# Shaping a nanobody against ribosomal protein bS16

The target is small ribosomal subunit protein bS16 from the PVC group of bacteria: MVRIRLKRVGGKNEPRFRLVVADIRHQRDGNFIEEVGSYNPVKNERNIRMDRIEYWLSKGAKPSETVQSMINYARKQAGKTDAAAVQPKAEAEKKEEKKEEKKS

The starting binder is a nanobody: ELQLVESGGGLVQAGGSLTVSCAASGSGIDIPIMGWSRQAPGKERELVAEIFGDGPIDYADTVKGRFTISRDNAKNTLYLQMNSLKPEDTAMYYCAAHAVPDDEDEPYRYWGQGTQVTVSG

Structure prediction before any mutation:
């Protein structure tokens, strides 16, 4: 199973994260397939490669709940342009409340 | 390890205001994302507001302009100020936090027990 998750890379009081795609069966010792972004909540810096995330979602990768929240926010920002509404149908699914399964 | 305790719920008249709060406690935990969700009887839990670090905030369209989320990092406390309340806002309000437990390198989402908000009228 392939997951999209945050991986902490900062110290205890300096939380910084890489957004990584990893196969749960091979991810020992920090191995991952692709880095698809970064997030620093302290400095409010975020670099999200949505094109790569959408690709991996289309291949059945499962985002963690935290990554799903970040994806949902990024999609709302993209859908809020003045241009015609984009139809983001990546409700591939929601969260471990599953409905992933089904949420708006 | 991480504990979230909501408070401030109660009964309020339509058009009124109420603030709910969520105290986060626990050691050694990074909390990059916090938010509020709500669940009305017979309905699924829905996101109300989410704050990413100290920065961007996402509000549900149904509460935008009426609700304000804020976060006091010195007290590890999350607030939701709710104004112009409607009967449709009646629900159990849950605090959520995405936090990294000790000995982990990945955030997990934690929920509080909820606080009931009832809007009459």

Residues are numbered sequentially along each chain, without an antibody numbering scheme. All structures and binding effects here are computed, and none is measured in a laboratory.

The site includes a basic strand carrying target R3, R5 and R8, a largely nonpolar patch of P15, F17, Y39, P41 and V42, and a helix presenting E65, T66, S69, M70, Y73 and K76. Of the binder's three binding loops, CDR1 lies by the patch, CDR2 spans patch and helix, and CDR3 reaches from the helix to the strand. Each variant is compared with its parent, the best design so far.

## CDR1 and the CDR2 turn

If D30E and G55H were the only differences from the parent, would predicted binding stay the same? No, it would fall sharply. Binder D30 in CDR1 forms a salt bridge with target R8 and rests against P15, while binder G55 in CDR2 just grazes target N44. The variant cannot be placed reliably, so its contacts are unknown. Glutamate keeps the charge but lengthens the reach, and histidine may strain a turn suited to glycine.

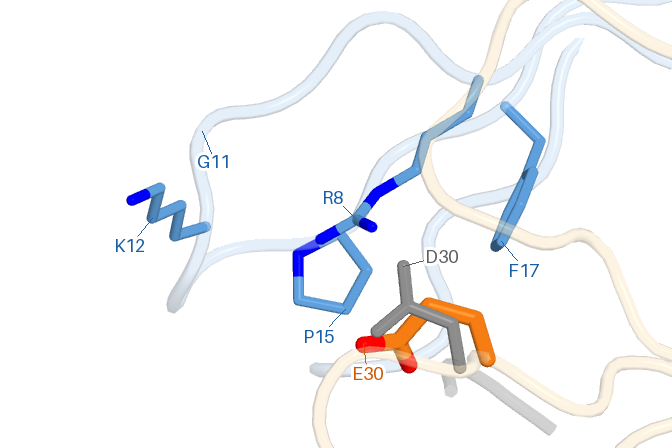
D30E near target R8, P15 and F17, with the old side chain gray, the new one orange and target residues blue. Throughout, dashed lines are the polar contacts of just the one model drawn; the text goes by what most predictions agree on, which may be fewer bonds.

Suppose P56G and Y108P were introduced. What would happen to binding? It would probably weaken greatly. Binder P56 lies against target Y73, whereas binder Y108 in CDR3 has no lasting partner. No dependable complex emerges. Removing one proline and adding another could disturb both loops.

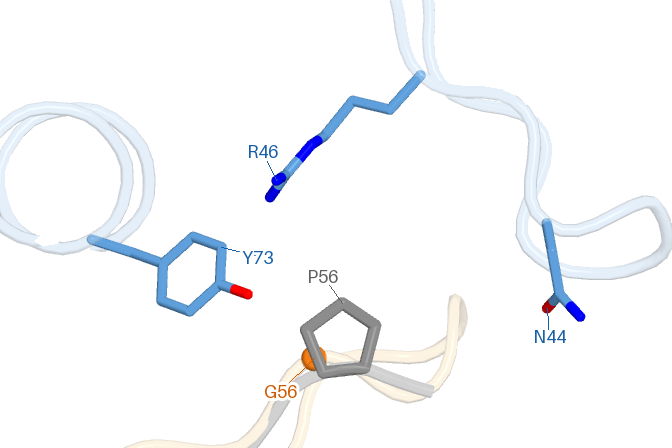
P56G beside target N44, R46 and Y73.

Is D54Q likely to harm binding? No, it is predicted to help, and this variant becomes the parent. Binder D54 only brushes target P41, and glutamine brushes both P41 and V42. Elsewhere, binder D61 gains a salt bridge to target K76 as binder D58 stops packing against it. A neutral amide may suit this nonpolar loop better than a carboxylate, though such light contacts explain little.

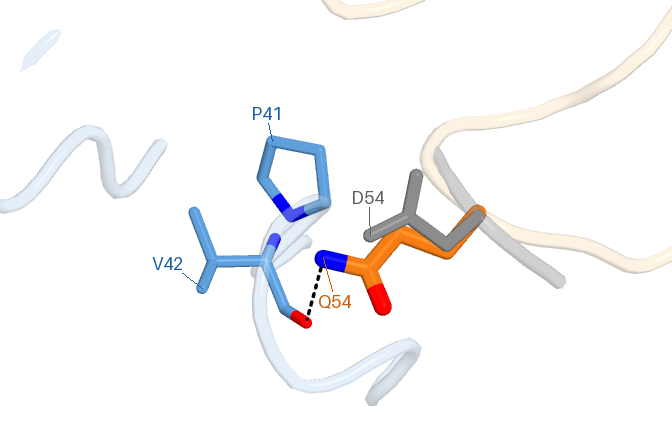
D54Q beside target P41 and V42.

## Between the patch and the helix

With P32L and F52W as the only changes, would predicted binding hold steady? No, it would decrease. Leucine keeps binder P32's packing against target F17 and P41, but the backbone hydrogen bond to Y39 disappears. Tryptophan keeps binder F52's contacts with target S69, M70 and Y73 and adds R46. Binder E50, however, loses its hydrogen bond to target S69, and binder D61 loses its salt bridge.

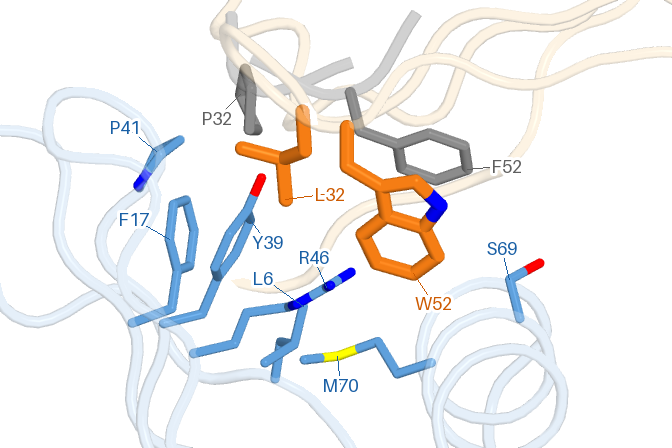
P32L and F52W among target F17, Y39, P41, R46, S69 and M70.

What would happen to binding with F52W alone? It would probably weaken severely. The larger ring gains target Y39 and R46 but leaves Y73, and binder E50 and D61 again lose their bonds to the helix. Tryptophan may be too bulky to let CDR2 settle here. The previous pair fares less badly, which hints that P32L offsets some damage.

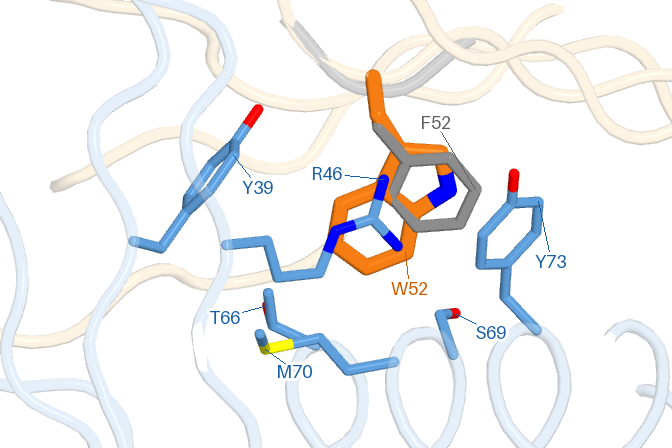
F52W among target Y39, R46, S69, M70 and Y73, with the parent laid onto the variant's pose.

Is D30L together with F52W likely to be harmful? Yes, predicted binding declines. Binder L30 gives up the salt bridge to target R8 and finds no steady partner, although binder I29 moves against that arginine. Binder W52 touches target Y39, R46 and Y73 but leaves S69 and M70, and binder E50's hydrogen bond is lost again. The decline is milder than with F52W alone, so the leucine is probably not its cause.

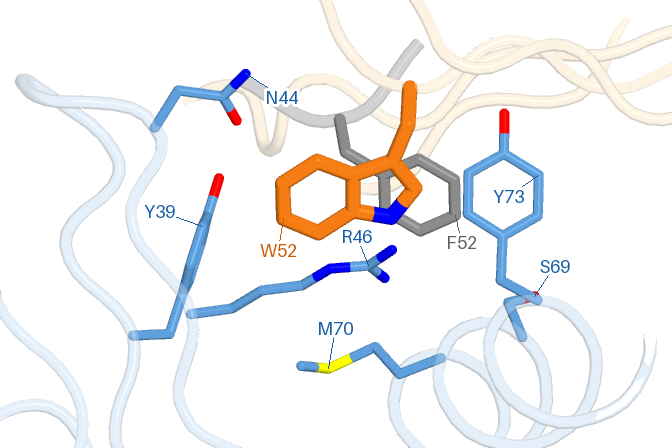
F52W with target Y39, R46, S69, M70 and Y73.

## The basic strand and the neighboring patch

If only P56Y and E106D were changed, would predicted binding be preserved? No, it would drop steeply. In the parent, binder P56 sits against target R46 and Y73, and binder E106 in CDR3 forms salt bridges with target R3 and R5. The variant has no trustworthy placement. Aspartate may be too short for those arginines, or tyrosine may crowd the CDR2 turn.

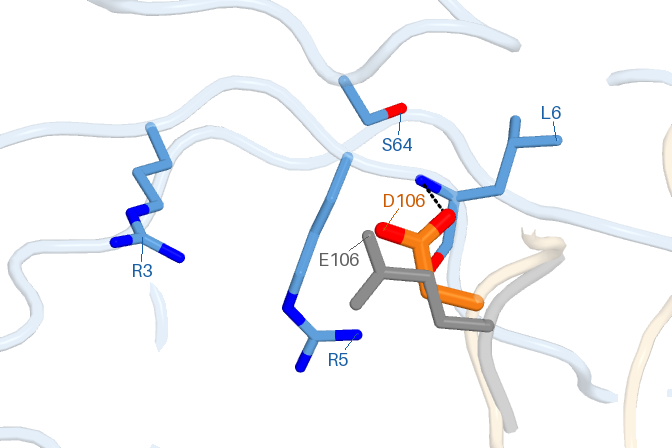
E106D near target R3, R5 and L6.

Suppose the binder carried D30L and G53M. How would binding respond? It would likely improve, and both substitutions pass into the parent. Binder L30 trades the salt bridge with target R8 for packing across P15, F17 and P41. Binder M53 exchanges glycine's backbone hydrogen bond to target Y39 for contact with P41 and V42, while binder Q54 settles against target V42 and N44. Covering the nonpolar patch plausibly outweighs the lost polar bonds, though the credit belongs to the pair.

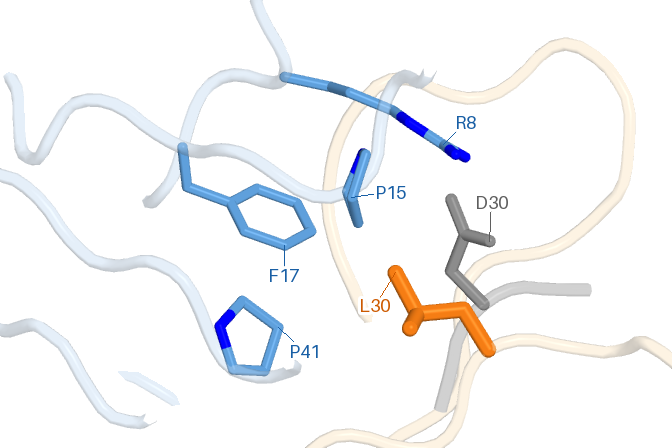
D30L among target R8, P15, F17 and P41.

## CDR3 at the start of the helix

Are H98T and P107M likely to hurt binding? Yes, the predicted loss is large. Binder H98 lies against target E65 and T66 and hydrogen-bonds to the latter, while binder P107 nestles among target L6, F17 and T66. The variant finds no reliable binding position. Threonine may fall short of the helix, and methionine lacks the ring that restrains the loop.

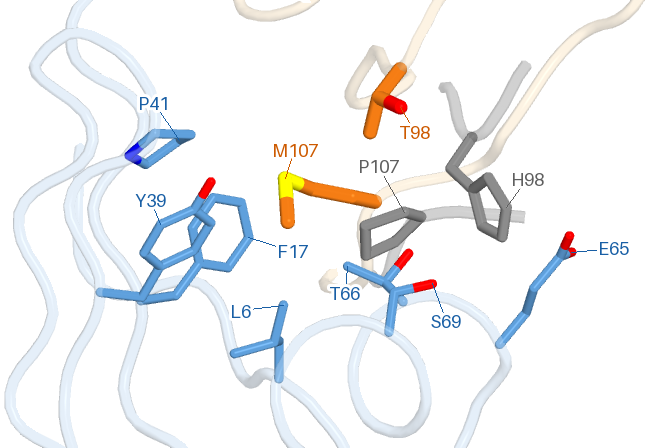
H98T and P107M near target L6, F17, E65 and T66.

Would predicted binding stay the same with H98Q alone? No, it would decrease greatly. Glutamine hydrogen-bonds to target T66 and S69 but no longer packs against E65. Binder E106 and P107 also lose packing against target R5 and F17, respectively. The flat histidine ring may seat CDR3 in a way that extra hydrogen bonds cannot replace.

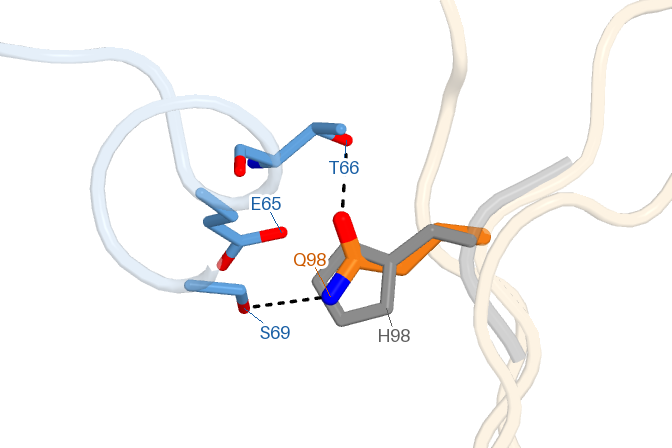
H98Q beside target E65, T66 and S69.

Suppose P107D were introduced. What would become of binding? It would probably be much weaker. Aspartate hydrogen-bonds to target S64, T66 and the backbone of L6, but leaves F17, and binder E106 loses its salt bridge to target R5. Burying a charge in a partly nonpolar niche, while giving up proline's rigidity, may cost more than the new bonds repay.

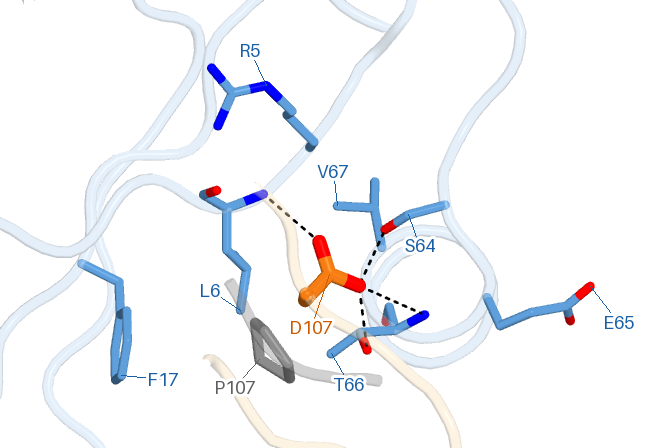
P107D among target R5, L6, F17, S64 and T66.

## Along the helix face

Is the pair D58E and H98G likely to be harmful? Yes, predicted binding suffers heavily. Binder D58 in CDR2 forms a salt bridge with target K76, and binder H98 holds target E65 and T66 at the helix's other end. No credible pose is available to inspect. Glutamate keeps the charge, whereas glycine removes the ring entirely. H98Q makes position 98 the likelier culprit, but D58E is not tested separately.

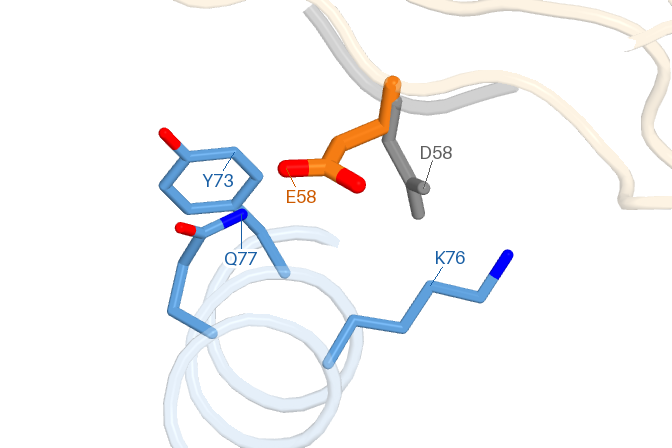
D58E near target Y73, K76 and Q77, with the variant laid onto the parent's pose.

If D58Y and R109P were the only differences, would predicted binding be unchanged? No, it would decrease. Binder Y58 spreads over target N72, Y73 and K76, and binder P109 in CDR3 still touches target E65. Neither carries a charge, however, so the salt bridges to target K76 and E65 both vanish. The added packing apparently fails to replace them, and proline may also distort the loop.

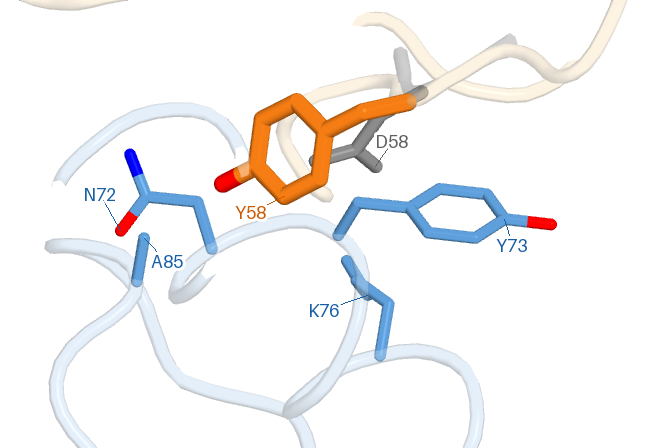
D58Y against target N72, Y73 and K76.

What would E50S with F52W do to binding? It would probably weaken it drastically. Binder E50 hydrogen-bonds to target S69, and binder F52 now fits among target R46, M70 and Y73. A smaller neighbor could in principle make room for tryptophan, but the variant yields no convincing complex, so nothing suggests that serine does.

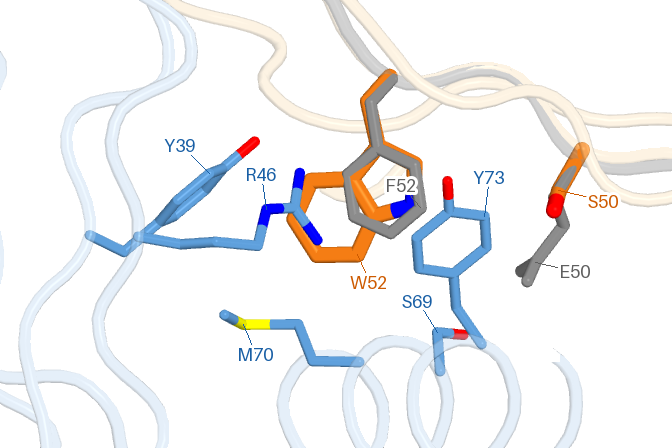
E50S and F52W near target R46, S69, M70 and Y73, with the variant laid onto the parent's pose.

## The target's P41 loop and the charged stretch of CDR3

Are Q54S and E106Y likely to damage binding? Yes, the expected loss is large. Binder S54 swaps glutamine's hold on target V42 for hydrogen bonds to P41 and N44, and binder M53 also slips off that valine. Binder Y106 lies along target R5, L6 and K7 without glutamate's salt bridges, and binder D105 loses its own bridge to target R5. Poorer charge pairing is a plausible cause, though the CDR2 rearrangement may contribute.

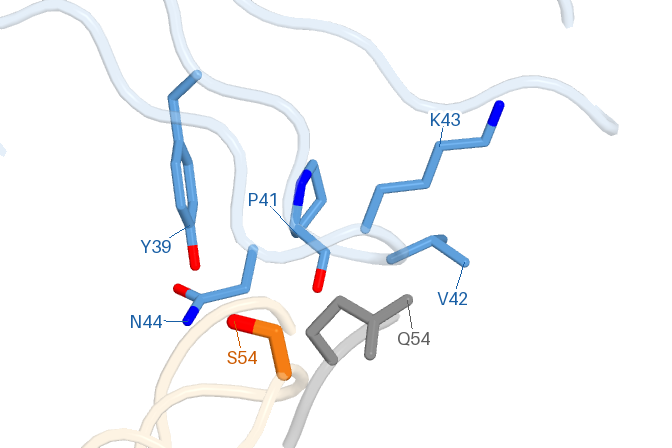
Q54S beside target P41, V42 and N44.

If P32L and E104D were the only changes, would predicted binding remain the same? No, it would increase, and this variant becomes the parent. Binder P32 by now touches only target P41, and leucine reaches F17 as well, while binder P107 lets go of that ring. Binder position 104 has no steady contact before or after. Fuller coverage of the patch may explain the gain, especially as the bond to target Y39 is already gone, but an indirect effect of E104D cannot be excluded.

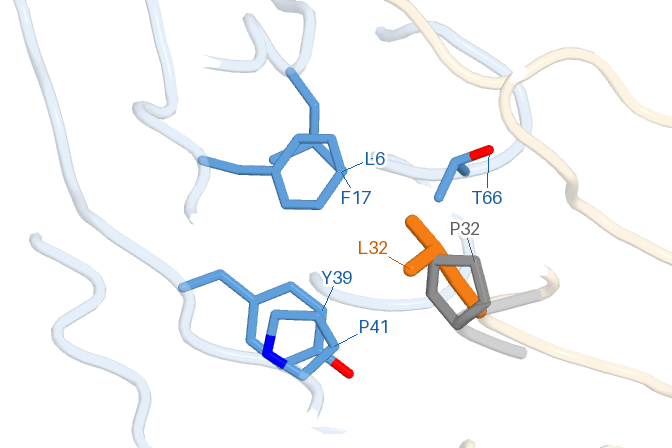
P32L among target L6, F17, Y39 and P41.

Suppose P107Y and R109K were introduced. How would binding fare? It would probably fall a long way. Binder P107 fits against target L6 and T66, and binder R109 forms a salt bridge with target E65. The variant's placement is too uncertain to interpret. Tyrosine may overfill the proline's niche, while lysine keeps the charge but lacks arginine's broad hydrogen-bonding group.

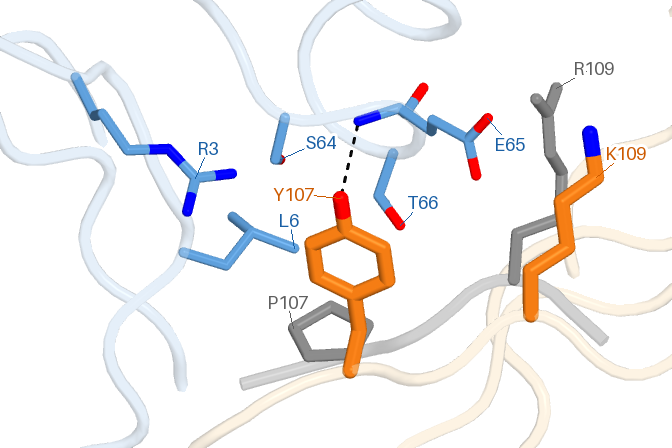
P107Y and R109K near target L6, E65 and T66.

Is Y59D with D105E likely to be harmful? Yes, predicted binding weakens. Binder Y59 in CDR2 makes a backbone hydrogen bond to target K76, whereas aspartate engages N44, R46 and Y73 in a shifted pose. Binder E105 keeps the backbone pairing with target R8 but loses the salt bridge to R5. Binder M53 also leaves target P41 and V42, so the shift may sacrifice more than it gains.

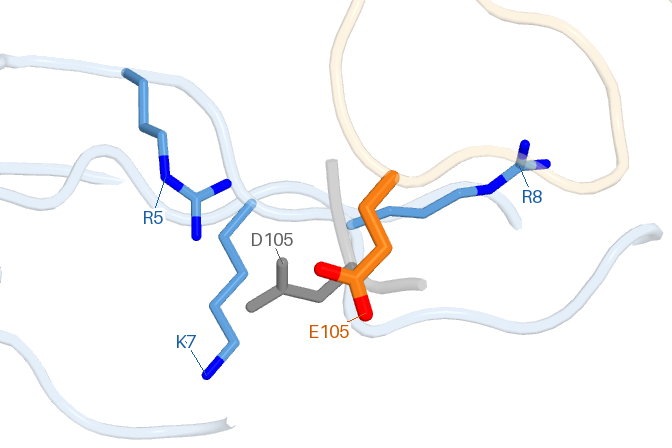
D105E beside target R5, K7 and R8.

## The whole interface

The best design carries D30L, P32L, G53M, D54Q and E104D. Its modelled interface is confident, and it is predicted to bind far better than the starting nanobody.

Its sequence is: ELQLVESGGGLVQAGGSLTVSCAASGSGILILIMGWSRQAPGKERELVAEIFMQGPIDYADTVKGRFTISRDNAKNTLYLQMNSLKPEDTAMYYCAAHAVPDDDDEPYRYWGQGTQVTVSG

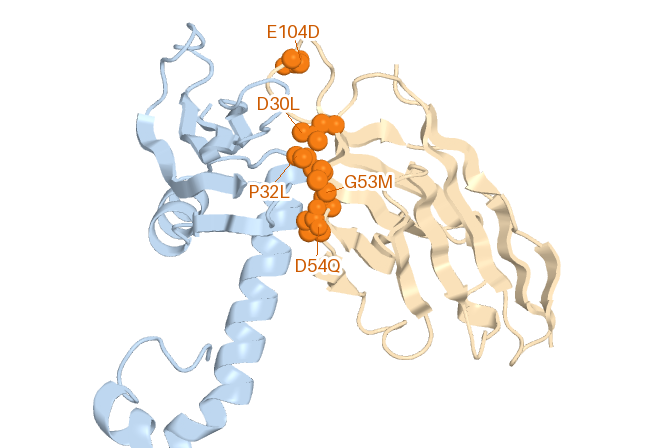
The final complex, with the target pale blue, the binder pale orange and the substituted side chains as orange spheres.

The predictions favor nonpolar side chains over target P15, F17, P41 and V42, supplied by binder L30, L32 and M53, with neutral Q54 alongside. Only D54Q shows its benefit as a single substitution, and the other gains come in pairs.

Around that patch, they favor complementary charges: binder D105 and E106 facing target R5, binder R109 facing target E65, and binder D58 facing target K76. Along the helix, they favor phenylalanine at binder position 52, histidine at 98 and compact proline at 107, with binder E50 hydrogen-bonding to target S69.

The clearest things to avoid are tryptophan at 52, glutamine at 98 and aspartate at 107. Each makes new contacts yet sharply lowers predicted binding, which suggests that fit matters more here than added interactions. Variants that trade the salt bridges at the helix ends or at target R5 for aromatic packing are also disfavored.